# A nanobody against the helical face of a YafQ family toxin

An aspartate near the start of a helix was the most distinctive residue of this site on a bacterial YafQ family toxin, from a type II toxin-antitoxin system. The nanobody's CDR2 loop surrounded it with charged, polar and nonpolar side chains. All structures and effects on binding described here came from computation, not experiment.

Target sequence: MRKPSYTTQFQRDLRLQQRRGKDSDKLKQVLTALINEEPLAERHRDHPLKGNFKNRRECHIEPDWLLIYKLDEDKIIFERTGRHSDLFE

Starting nanobody: QWQLVESGGGLVQAGGSLRLSCTASGFTSDSYTMAWYRQTAGNEREWVAFIVSSRYTKYAKSVKGRFTISRDNAKNTVYLQMNSLKPEDTAVYYCATYDVLNTDGDPDTYWGQGTPVTVSS

That aspartate, Asp25, belonged to a target helix running from Ser24 to Asn36. CDR2 lay along the helix, framework residues met its far end, and CDR3 reached across to the target's Tyr6, Gln11 and Leu14. Each mutant was made from the best design so far and compared with it.

## The loops around the helix

F50T+L101Y, combining substitutions in CDR2 and CDR3, weakened predicted binding. The nanobody's Phe50 had covered target residues Gln29, Thr32 and Ala33, while its Leu101 had rested against the target's Leu14, Leu27 and Lys28. The mutant could not be placed reliably on the toxin. Threonine may have covered too little surface, or tyrosine may have been too bulky, but the effects could not be separated.

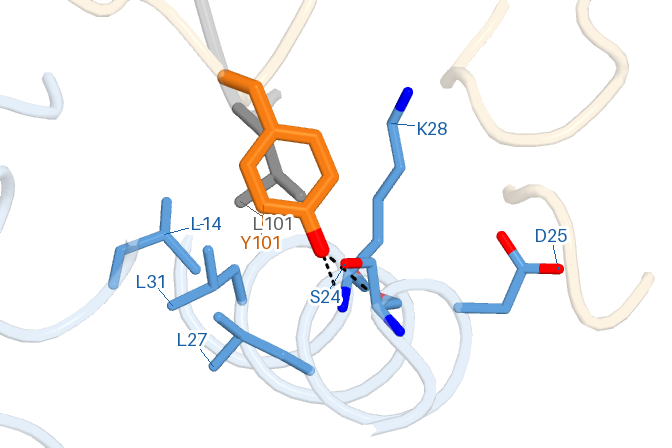
L101Y is shown with the old side chain in gray, the new one in orange, and target residues including Leu14, Leu27 and Lys28 in blue. Only one of the repeated predictions is pictured each time, with dashes for its possible hydrogen bonds; the description keeps to bonds found in a majority of the models.

With F50Q+R55Y, both in CDR2, the modelled interface deteriorated. A flexible amide replaced the Phe50 ring, and a neutral side chain replaced Arg55, which had formed salt bridges with the target's Asp23 and Asp25. No dependable binding mode emerged, and lost packing, lost charge or both could have been responsible.

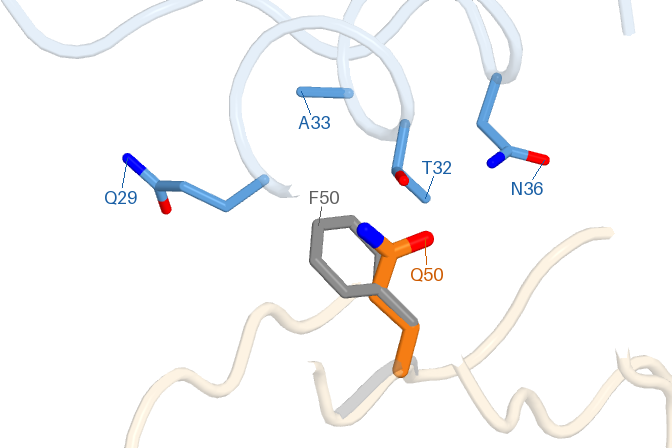
F50Q is overlaid on the earlier design's pose beside target residues Gln29, Thr32, Ala33 and Asn36.

The single CDR2 substitution Y56R gave weaker predicted binding. Tyr56 had lain against the target's Asp25, Lys26 and Gln29, whereas the mutant's placement was uncertain. Although acidic residues were nearby, the patch probably suited a ring better than a flexible cation, which Lys26 might also have repelled.

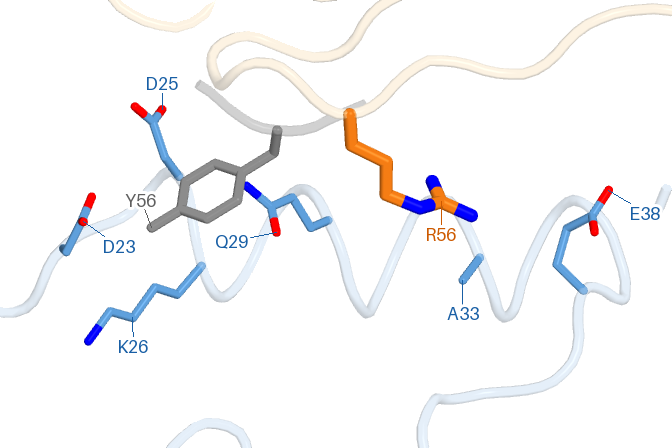
Y56R is shown with target residues including Asp23, Asp25, Lys26 and Gln29.

Predicted binding was weaker for T33N+R55G. Thr33 in CDR1 had only grazed the target's Thr32, whereas Arg55 had paired with the aspartates, which glycine cannot do. That loss was a plausible cause, but the mutant gave no trustworthy structure and neither substitution was tested alone. The starting nanobody remained the best design so far.

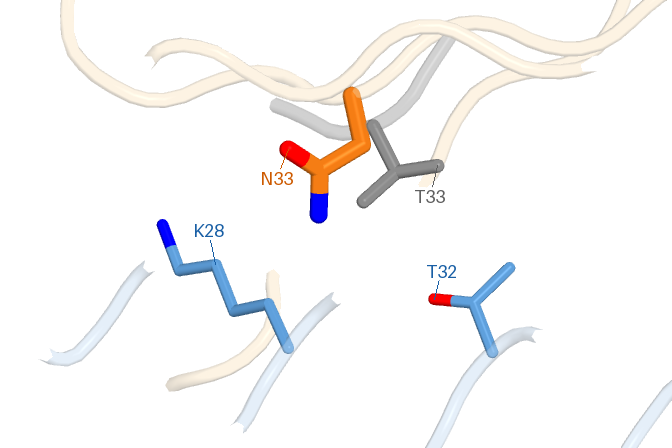
T33N is superimposed on the earlier design's pose near target residues Lys28 and Thr32.

## The acidic patch and the CDR3 loop

R55K+Y56F improved the modelled interface and was carried forward. Lys55 preserved the salt bridges to the target's Asp23 and Asp25 and also leaned against Asp25. Phe56 occupied the same patch as tyrosine, over the target's Asp25, Lys26 and Gln29. Charge and ring were thus conserved, and the similar contacts did not reveal which substitution helped.

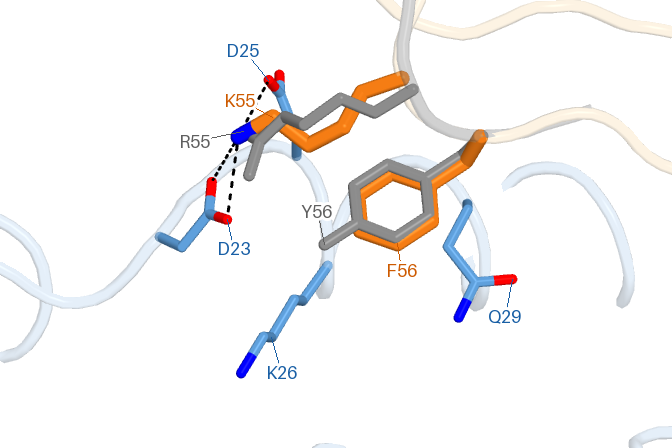
R55K+Y56F is shown with target residues Asp23, Asp25, Lys26 and Gln29.

D108E in CDR3 left predicted binding essentially unchanged and was not retained. Neither acidic side chain made a lasting contact with the toxin, so an extra methylene group presumably had little to affect.

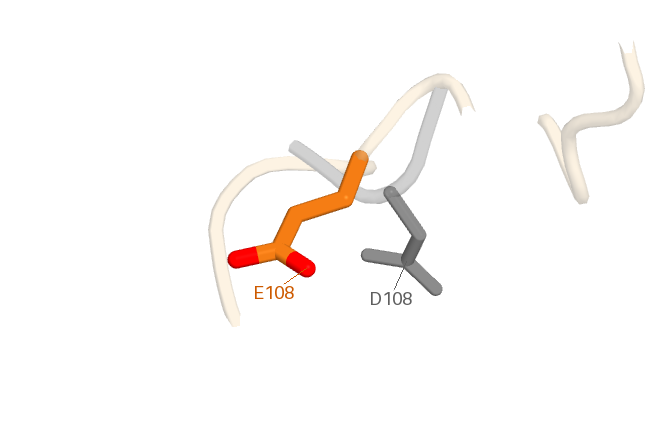
D108E is shown with no target residue close enough to be drawn.

L101V, in the same loop, made predicted binding far weaker. In the best design so far, Leu101 had nestled against the target's Leu27 and Lys28, but with valine no convincing complex was obtained. Valine is also hydrophobic, yet it is shorter and branches next to the backbone, suggesting that this position depended on reach and shape.

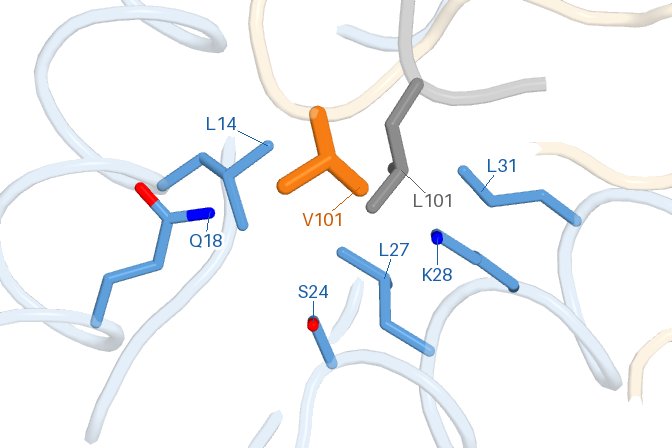
L101V is shown among target residues including Leu14, Leu27, Lys28 and Leu31.

## CDR2 and the middle of the helix

The CDR2 pair K55R+K58N strengthened predicted binding and became the best design so far. The restored Arg55 kept the salt bridges to the target's aspartates. Lys58 had rested on the target's Ala33, whereas Asn58 formed a hydrogen bond with its Gln29. This new bond was a reasonable explanation, although K58N was never assessed by itself.

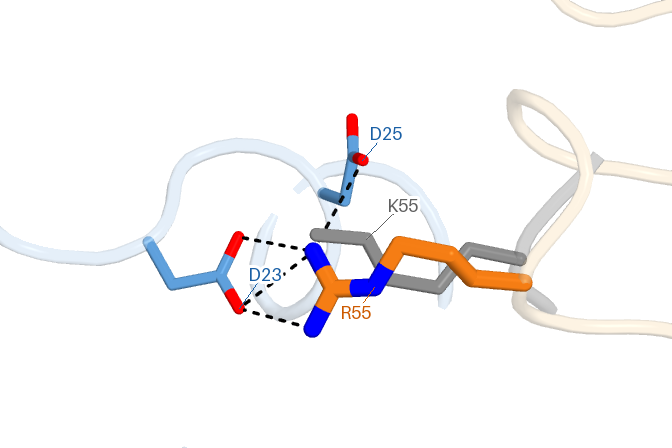
K55R is shown beside target residues Asp23 and Asp25.

The modelled interface deteriorated with F50V. Where the phenyl ring had covered the target's Gln29, Thr32 and Ala33, valine merely brushed Thr32, Asn36 and Glu38. Elsewhere, the nanobody's Val52 traded its contact with target Asp25 for Thr32, and its Pro107 met target Tyr6. These adjustments apparently could not replace a broad ring against the helix.

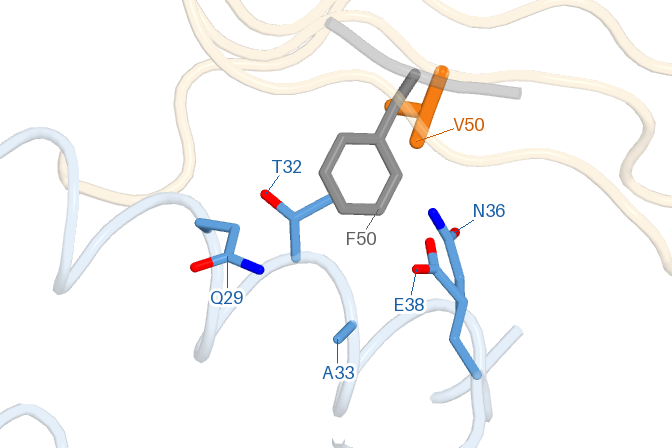
F50V is shown with target residues Gln29, Thr32, Ala33, Asn36 and Glu38.

T33S+Y59N, spanning CDR1 and CDR2, led to weaker predicted binding and was set aside. Ser33 made a hydrogen bond to the target's Thr32, which threonine had scarcely reached, while nanobody position 59 stayed in marginal contact with target Glu38. The contacts did not explain the decline, and an added hydrogen bond was evidently no guarantee of improvement.

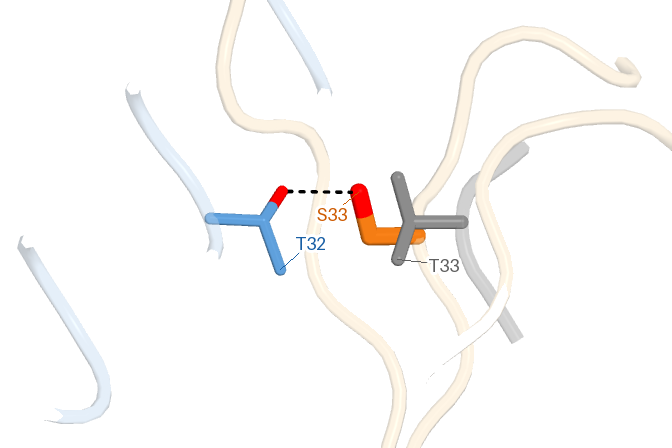
T33S is shown next to the target's Thr32.

## The amino-terminal region and the flanks of the helix

With T109V in CDR3, predicted binding grew stronger, and the substitution was kept. Thr109 had no persistent partner on the toxin, and Val109 only skimmed the target's Met1. Exchanging a hydroxyl for a methyl group may have suited that nonpolar neighbour, but so light a contact hardly explained the gain.

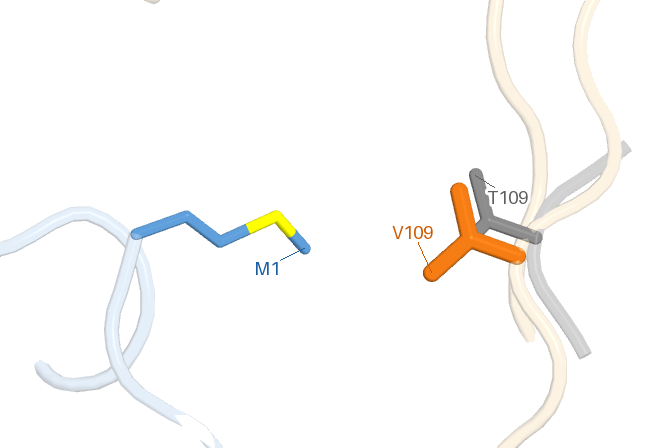
T109V is shown near the target's Met1.

F56Y, restoring the original CDR2 residue, caused the modelled interface to deteriorate. Tyrosine retained the ring contacts with the target's Asp25, Lys26 and Gln29 and added a hydrogen bond to Asp23. Possibly that bond did not repay the cost of stripping water from the hydroxyl. Phe56 stayed, and this isolated comparison suggested that it had contributed to the gain from R55K+Y56F.

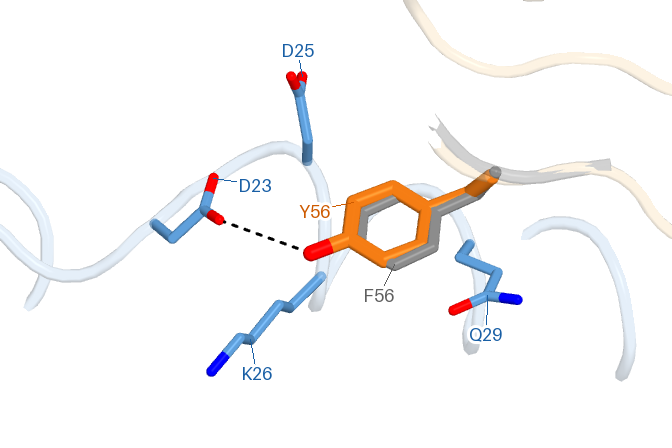
F56Y is shown with target residues Asp23, Asp25, Lys26 and Gln29.

For Y98N+T103N in CDR3, predicted binding was much weaker. Tyr98 had lain against the target's Met1 and Thr32 and hydrogen-bonded to Asn36, but Asn98 held no stable contact. Thr103 had fitted against the target's Tyr6 and Gln11, with a backbone hydrogen bond to the latter, whereas Asn103 hardly reached Gln11. The nanobody's Pro107 also left target Pro4, although its Leu101 gained target Leu31. The small amides probably supplied too little packing surface, though their separate effects were unknown.

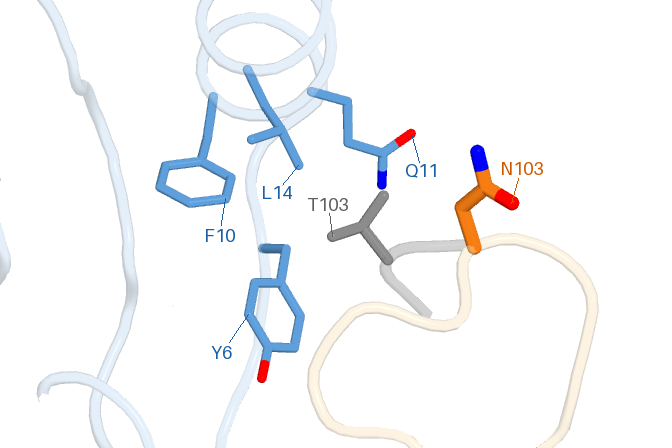
T103N is shown with target residues Tyr6, Phe10, Gln11 and Leu14.

V52Y+S53G in CDR2 brought a severe deterioration of the modelled interface. Val52 had sat among the target's Asp25, Lys28 and Gln29, and Ser53 had hydrogen-bonded to Asp25. The mutant had no well-defined position on the toxin. Tyrosine may have crowded the helix, while glycine removed the serine hydroxyl and may have loosened the loop.

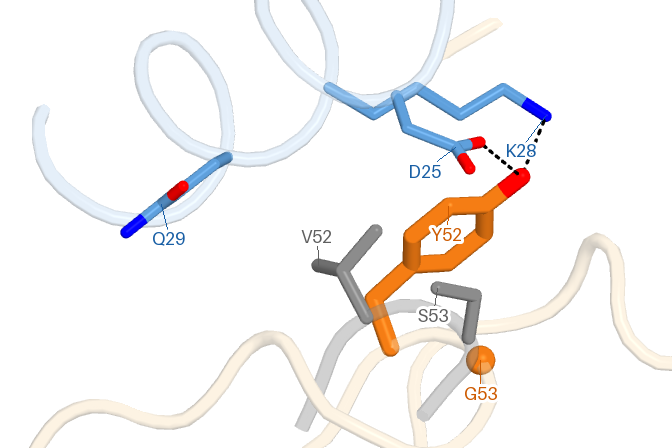
V52Y+S53G is shown with target residues Asp25, Lys28 and Gln29.

P107L in CDR3 improved the modelled interface and was adopted. Proline had contacted the target's Pro4 and Tyr6, and leucine kept only Pro4, while the nanobody's framework residue Tyr37 settled against target Asn36. A larger nonpolar side chain or a less constrained backbone may have let the nanobody seat better, although the local contacts alone showed no clear advantage.

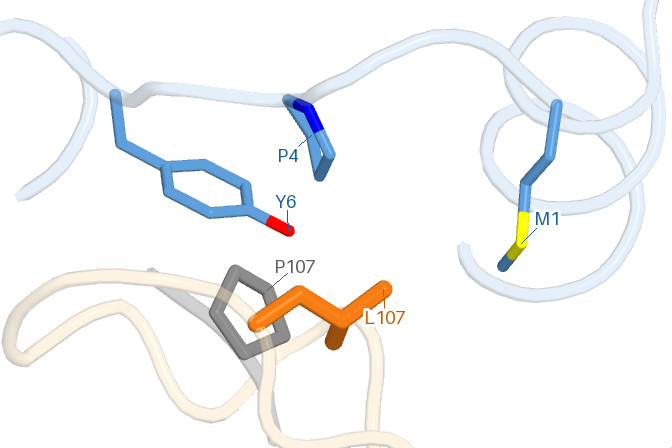
P107L is shown with target residues Met1, Pro4 and Tyr6.

F56H in CDR2 weakened predicted binding. Histidine stayed against the target's Asp25 and Gln29 and hydrogen-bonded to Gln29, but lost the contact with Lys26. The nanobody's Arg55 also ceased to pack against Asp25. As with tyrosine, an added polar bond seemed a poor exchange for a wholly nonpolar ring, and Phe56 was retained.

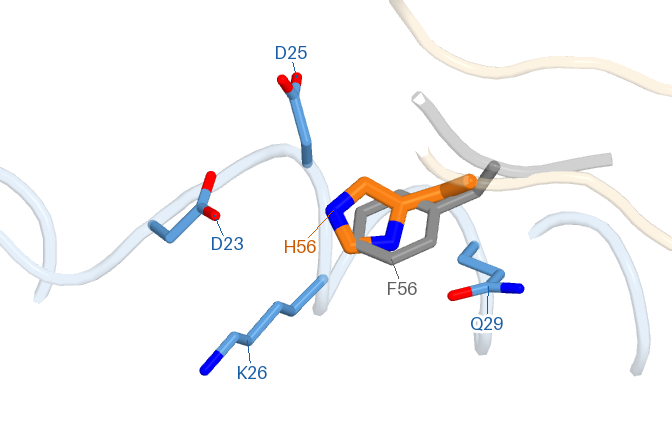
F56H is shown with target residues Asp23, Asp25, Lys26 and Gln29.

## The interface as a whole

The best design of the series differed from the start by Y56F+K58N+P107L+T109V. Its interface was modelled with confidence, and its predicted binding was far stronger than that of the starting nanobody.

Final nanobody: QWQLVESGGGLVQAGGSLRLSCTASGFTSDSYTMAWYRQTAGNEREWVAFIVSSRFTNYAKSVKGRFTISRDNAKNTVYLQMNSLKPEDTAVYYCATYDVLNTDGDLDVYWGQGTPVTVSS

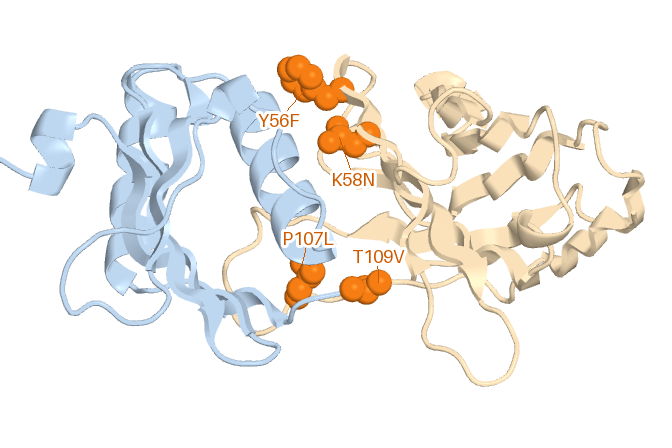
The final complex is shown with the target in pale blue, the nanobody in pale orange, and side chains that differ from the start as orange spheres.

Along the target helix, the predictions favored phenylalanine at nanobody position 50, over Gln29, Thr32 and Ala33, and at position 56, over Asp25, Lys26 and Gln29. The better designs kept arginine or lysine at 55 for the target's aspartates, with compact Val52 and hydrogen-bonding Ser53 alongside. In the final design, Asn58 offered its amide to the target's Gln29 and Glu38, while framework residues Tyr37 and Trp47 covered the end of the helix.

In CDR3, the predictions favored the reach of Leu101 towards the target's Leu14, Leu27 and Lys28, and aliphatic Leu107 and Val109 near its amino terminus. They also supported keeping Tyr98 and Thr103, although these were tested only together. They disfavored shrinking positions 50 or 101 and placing a polar or charged group at 56, even for an extra hydrogen bond. On the evidence of paired substitutions, they likewise argued against removing the charge at 55 or combining a bulky residue at 52 with glycine at 53.